Scientist: The target is a phosphopantetheine attachment site from Flavobacteriaceae: MKSEELSVKSHKLWSDVLSNEKINREEDFFDQGGTSLSLIELISKTKEHFSVSLKASDFEEGLSLEIYEGLILKSMNKEPQKVV

The starting design is a 69-residue minibinder: MSLREAIAEFRDVIERVERKFGPGSSYLGRIARDWLDYLEKNVDSIKNPEFTMKLIRNFIEGLEAELAR

Here is the predicted structure of the unmutated complex.
Amino acid sequence: MKSEELSVKSHKLWSDVLSNEKINREEDFFDQGGTSLSLIELISKTKEHFSVSLKASDFEEGLSLEIYEGLILKSMNKEPQKVV
Amino acid sequence: MSLREAIAEFRDVIERVERKFGPGSSYLGRIARDWLDYLEKNVDSIKNPEFTMKLIRNFIEGLEAELAR
Repeated sequence: MKSEELSVKSHKLWSDVLSNEKINREEDFFDQGGTSLSLIELISKTKEHFSVSLKASDFEEGLSLEIYEGLILKSMNKEPQKVV
Repeated sequence: MSLREAIAEFRDVIERVERKFGPGSSYLGRIARDWLDYLEKNVDSIKNPEFTMKLIRNFIEGLEAELAR
């Protein structure tokens, strides 16, 4: 998936979930109107649209649109884990 | 409030939801239980405690709303 396509889809998804057309890429999900209900909607729609299963522990360092896109991209470009 | 105190509150609410509705009864509850287990095992290595406590509080609010039904 191209970086621009990811950004467009992610922005749309966040806008829908937060009912807000203006998403600040660096602002925290909950400071932009997010709740636990909108978070579970985000997780469900992420699985639907990107086939990525996010966990709450994935947000340990924060949850901004920028961080979210990084998590999606990392999961989509998954490489075999090196054990050693 | 400390991260450990927030985790203890989180555990209490999760246990109350599970007693009332059964373990795994809701999507939010399943996510919350899995995350609580992670938090309790990793409390000393949490990189962003302030955001983690914010996230916990939002989960608690949602779970308390389920209990109010």

How does it sit?

Colleague: Its second helix lays Tyr27 and Leu28 against target Ile40, and Trp35 and Tyr38 against target Ser57. The following loop meets target Glu60 and Glu61. On the third helix, Phe51, Lys54, Leu55 and Asn58 gather around target Phe30. All structures and binding effects here are predictions, and experiments could disagree.

Scientist: What does the binder mutation N48Q do?

Colleague: Predicted binding is much weaker. In the loop, Asn48 hydrogen-bonds to the backbone of target Glu61. Glutamine's extra carbon may misplace the amide, though the mutant has no reliable pose to inspect.

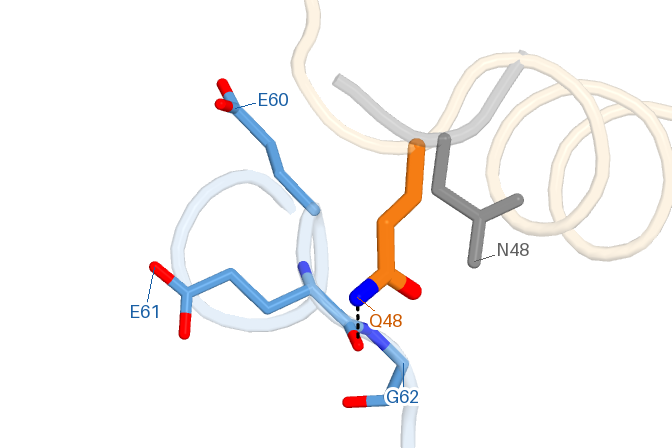
N48Q near target Glu60, Glu61 and Gly62, with the old side chain gray, the new orange and the target blue. These views use one predicted model apiece and draw its polar contacts as dashes; the text goes by what most predictions agree on, which may be fewer bonds.

Scientist: And L28K, I31A and F51Y together?

Colleague: They give far weaker predicted binding and an uncertain placement. Originally, Leu28 touches target Ser36 and Ile40, Ile31 grazes the target, and Phe51 nestles among target Phe30, Phe59 and Leu63. Added polarity may suit these largely greasy surfaces poorly.

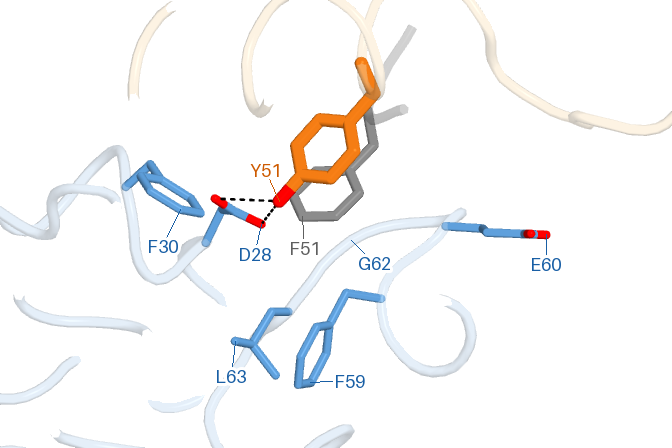
F51Y among target Phe30, Phe59 and Leu63.

Scientist: What about Y38F with N48Y?

Colleague: Predicted binding weakens sharply, leaving no trustworthy pose. Phenylalanine lacks the hydroxyl Tyr38 can use for its hydrogen bond to target Glu60, and the loop loses its amide beside target Glu61. Either loss could matter.

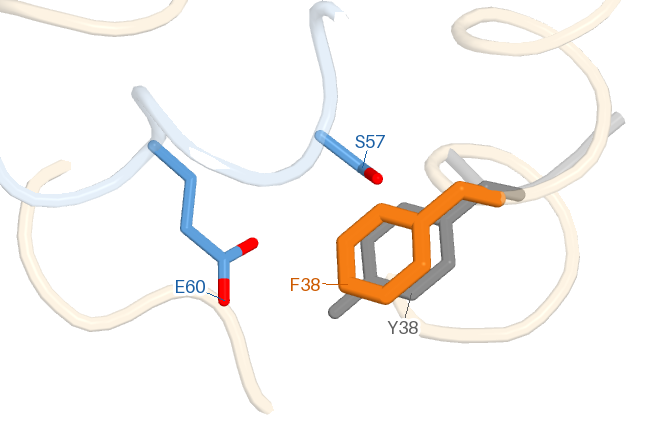
Y38F beside target Ser57 and Glu60.

Scientist: Suppose Y38F comes with F51Y and F59I?

Colleague: Much weaker predicted binding follows, without a dependable structure. Besides removing a hydroxyl near target Glu60 and adding one near target Phe30, this shrinks binder Phe59, which rests on target Leu39. The effects can't be separated.

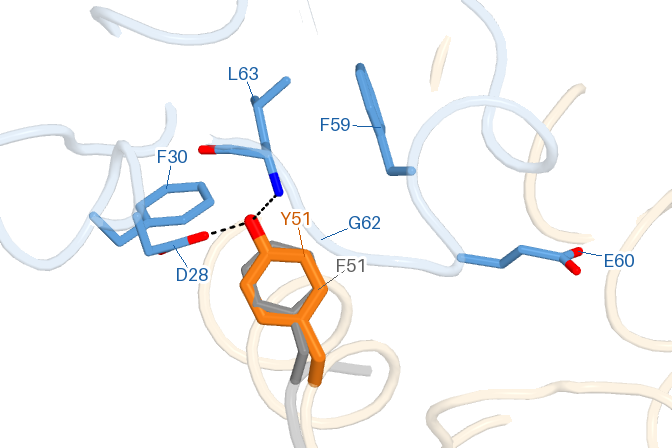
F51Y with target Asp28, Phe30 and Phe59.

Scientist: How do Y27K, F51I and K54I fare?

Colleague: Predicted binding is far weaker, and the new contacts are unclear. The binder gives up aromatic rings against target Ile40 and Phe30, and isoleucine cannot replace Lys54's salt bridges to target Asp28 and Asp31.

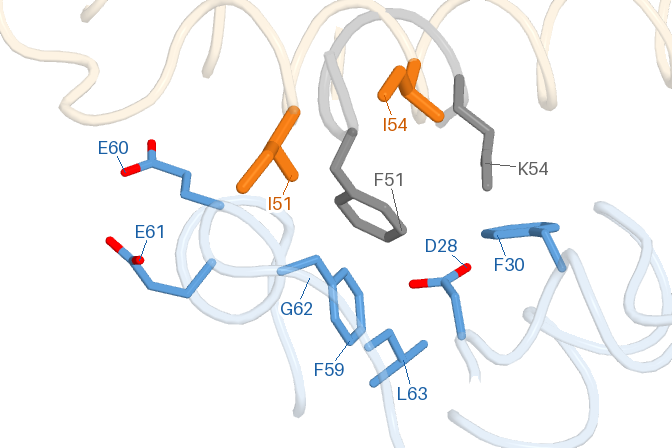
F51I and K54I near target Asp28, Phe30 and Leu63.

Scientist: And L28I plus K54F?

Colleague: This mutant also has much weaker predicted binding and no settled pose. Losing the positive charge facing the target's aspartates is a plausible cause, though isoleucine's different branching could disturb Leu28's fit against target Ile40.

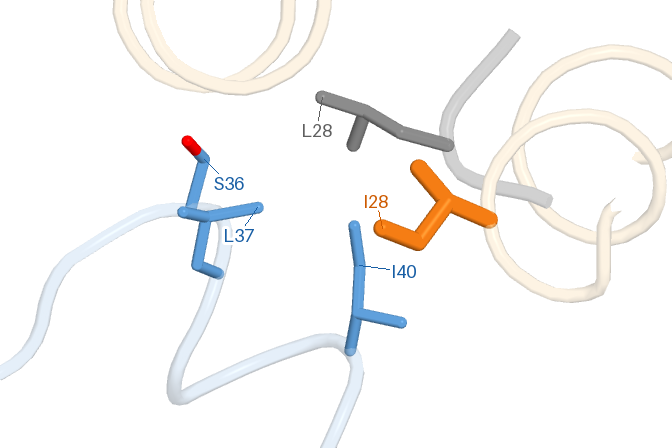
L28I beside target Ser36, Leu37 and Ile40.

Scientist: What happens with W35R and N58Q?

Colleague: Predicted binding becomes far weaker. Arg35 hydrogen-bonds to the backbone of target Ala56 but loses tryptophan's contact with target Ser57. Gln58 keeps the old contacts and adds target Thr35. With contacts gained elsewhere too, the structure doesn't readily explain the drop.

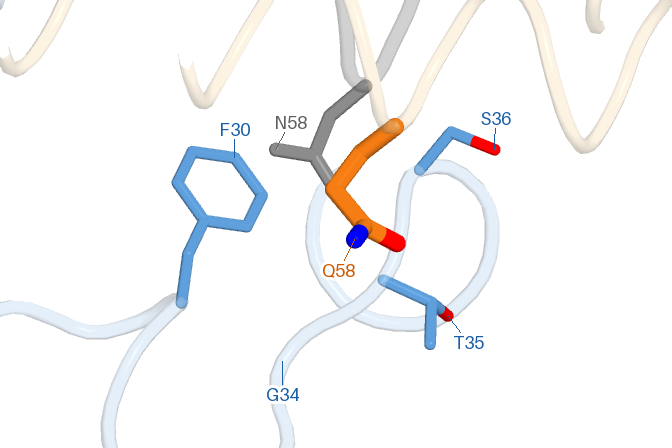
N58Q near target Phe30, Thr35 and Ser36.

Scientist: What of F51K, T52V and N58S?

Colleague: They leave predicted binding much weaker and the placement unresolved. Lysine brings charge to Phe51's hydrophobic site, probably at a cost, and serine offers target Phe30 less surface than Asn58. Thr52 only brushes target Glu60. The starting design remains the current lead.

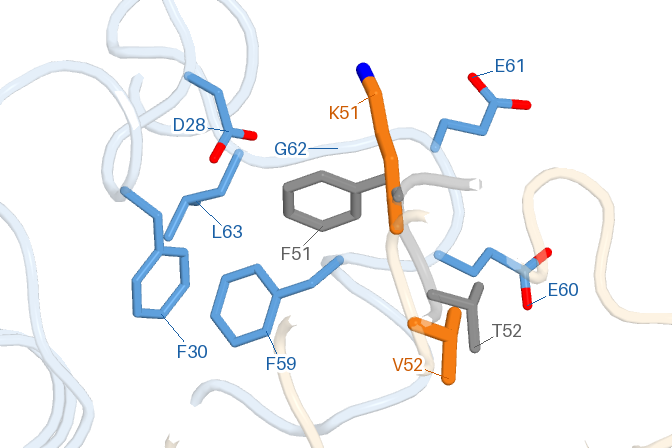
F51K and T52V near target Phe30, Phe59 and Glu60.

Scientist: And W35Y alone?

Colleague: Predicted binding is stronger, making this the current lead. Tyr35 lies against target Ala56 and Ser57 as tryptophan does, while Leu28 loses touch with target Ser36. A smaller ring may fit these small residues better, but the contacts show no clear reason.

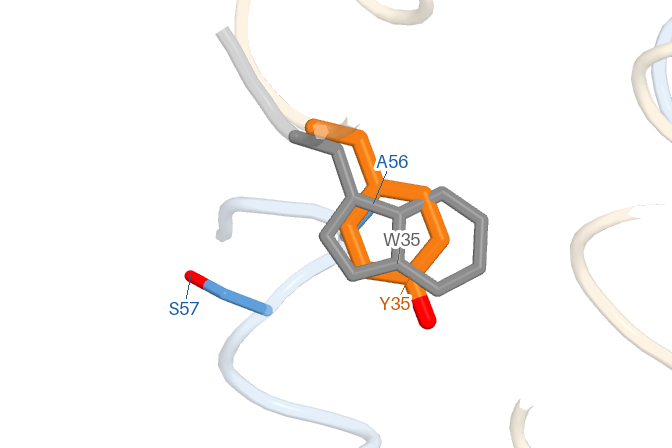
W35Y against target Ala56 and Ser57.

Scientist: What does F59W do on that background?

Colleague: It makes predicted binding far weaker. Binder Phe59, on the third helix, touches target Leu39 and Ala56. Tryptophan keeps the alanine contact but trades the leucine for target Ser36 and Ile40, suggesting it is too bulky to sit the same way.

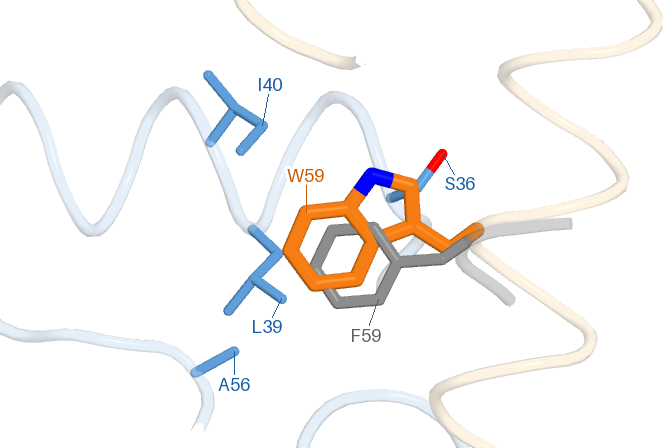
F59W among target Ser36, Leu39, Ile40 and Ala56.

Scientist: How about Y38W with N58H?

Colleague: The pair gives stronger predicted binding, and both join the current lead. Trp38 stays on target Ser57 and replaces the hydrogen bond to target Glu60 with packing. His58 retains asparagine's contact with target Phe30 and its backbone hydrogen bond to target Ser36. Either ring could offer a snugger surface.

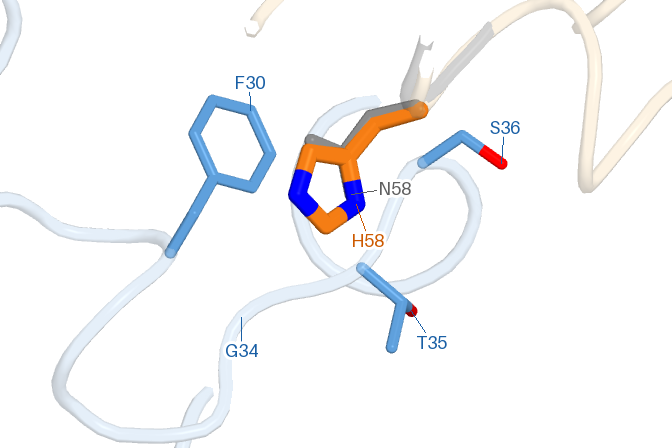
N58H beside target Phe30 and Ser36.

Scientist: And L55V?

Colleague: Predicted binding is weaker, so Leu55 stays. Valine still touches target Phe30, but Trp38 loses target Glu60, and Asn48 loses its hydrogen bond to target Glu61. The shorter side chain may shift how the binder settles.

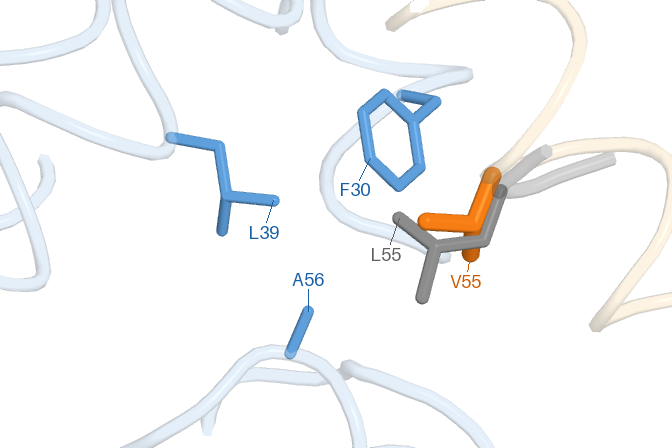
L55V near target Phe30, Leu39 and Ala56.

Scientist: What comes of L28D, Y35H and F51R?

Colleague: Far weaker predicted binding, with no credible pose. Charges replace hydrophobic side chains facing target Ile40 and Phe30, where shedding water would probably be costly. The ring on target Ala56 changes too, so the cause isn't isolated.

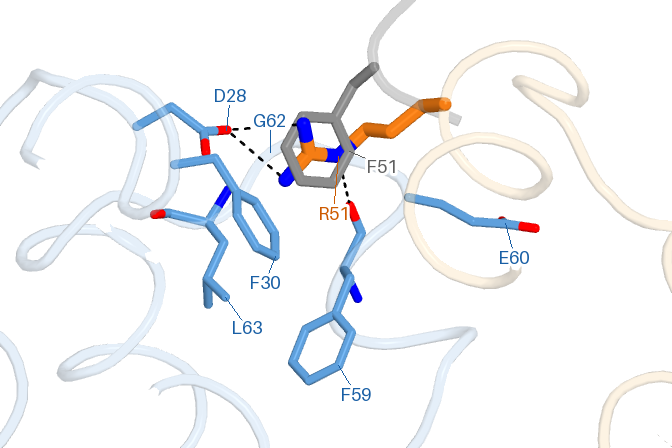
F51R among target Asp28, Phe30 and Phe59.

Scientist: And Y27D, I31H and E50A?

Colleague: Predicted binding comes out stronger, and all three enter the current lead. Asp27 only skims target Ile40, His31 takes over isoleucine's contacts with target Ile40 and Ile43, and Leu28 regains target Ser36. Binder position 50 has no lasting contact before or after. Removing its negative charge might help against an acidic target surface, but the contacts don't settle it.

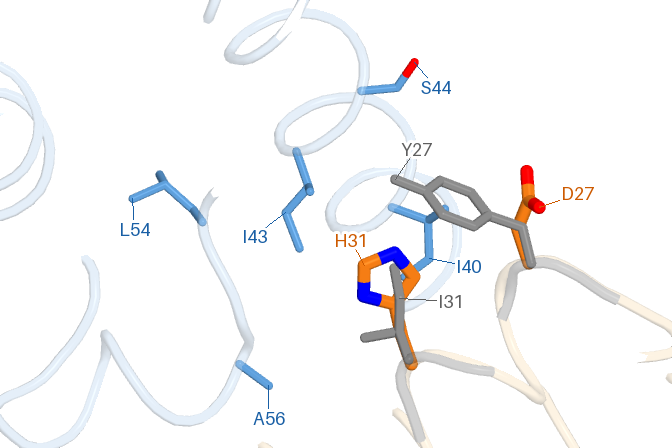
I31H and Y27D near target Ile40 and Ile43.

Scientist: What about P49E?

Colleague: Predicted binding is essentially unchanged. Neither proline nor glutamate steadily touches the target from this spot early in the third helix, which may explain the indifference. The current lead keeps Pro49.

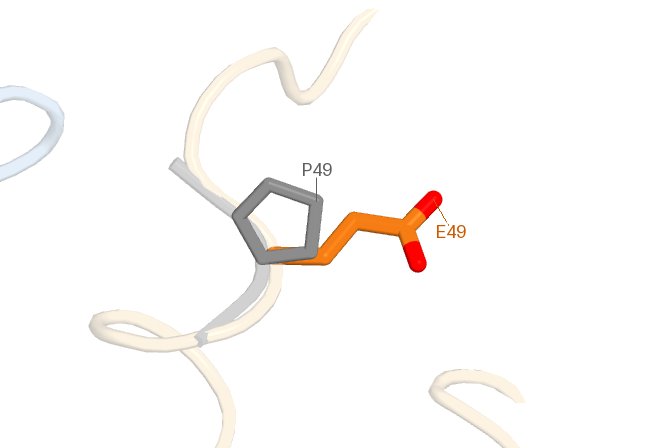
P49E, with no target residue close enough to draw.

Scientist: How do N48S, F51L and F59Q turn out?

Colleague: Predicted binding is much weaker. Ser48 loses the hydrogen bond to target Glu61, Leu51 leaves the hydrophobic cluster for that same glutamate, and Gln59 hardly reaches target Ala56. Lys54 also slips off target Phe30, and His58 loses its hydrogen bond to target Ser36, suggesting the third helix shifts.

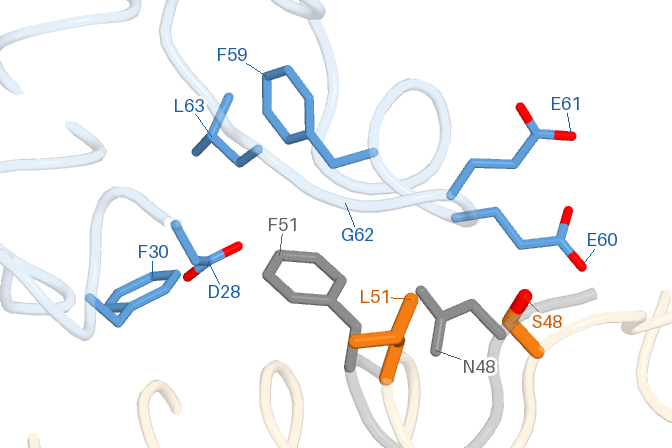
F51L and N48S near target Phe30, Glu60 and Glu61.

Scientist: And E9A, H31L and E61A in the binder?

Colleague: Predicted binding stays about level, so none is kept. Leu31 holds histidine's contacts and adds target Ala56, while Asp27 settles against target Ile40, without evident benefit. Binder positions 9 and 61 make no consistent contact either way.

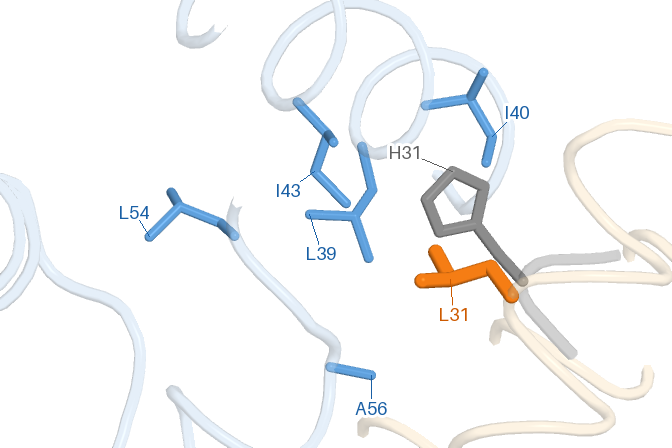
H31L among target Ile40, Ile43 and Ala56.

Scientist: Which design is best overall?

Colleague: The one carrying Y27D, I31H, W35Y, Y38W, E50A and N58H. Its predicted binding is far stronger than the starting design's, and its interface is confidently modelled: MSLREAIAEFRDVIERVERKFGPGSSDLGRHARDYLDWLEKNVDSIKNPAFTMKLIRHFIEGLEAELAR

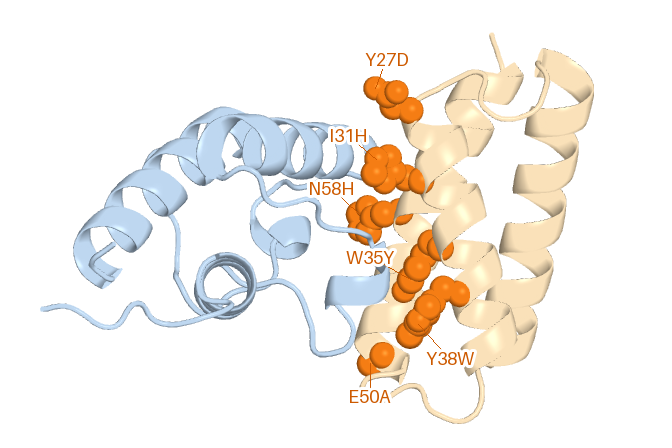
The final complex, with the target pale blue, the binder pale orange and the changed side chains as orange spheres.

Scientist: So what does this target want from a binder?

Colleague: The predictions favor a hydrophobic center around target Phe30, supplied by binder Phe51 and Leu55, with Lys54 pairing with target Asp28 and Asp31. Every mutant replacing Phe51 or Lys54 has far weaker predicted binding, though each carries other mutations. Single mutations support Asn48's short amide for the backbone of target Glu61, leucine over valine at binder position 55, phenylalanine over tryptophan at 59, and tyrosine over tryptophan at 35.

Around that center, they favor binder Trp38 and His58, supported only as a pair, and Leu28 against target Ile40. Binder position 31 appears to accept histidine or leucine, and 49 tolerates glutamate. They argue against putting charge at binder positions 28 and 51, removing it at 54, or assuming that a chemically similar side chain will fit the same space.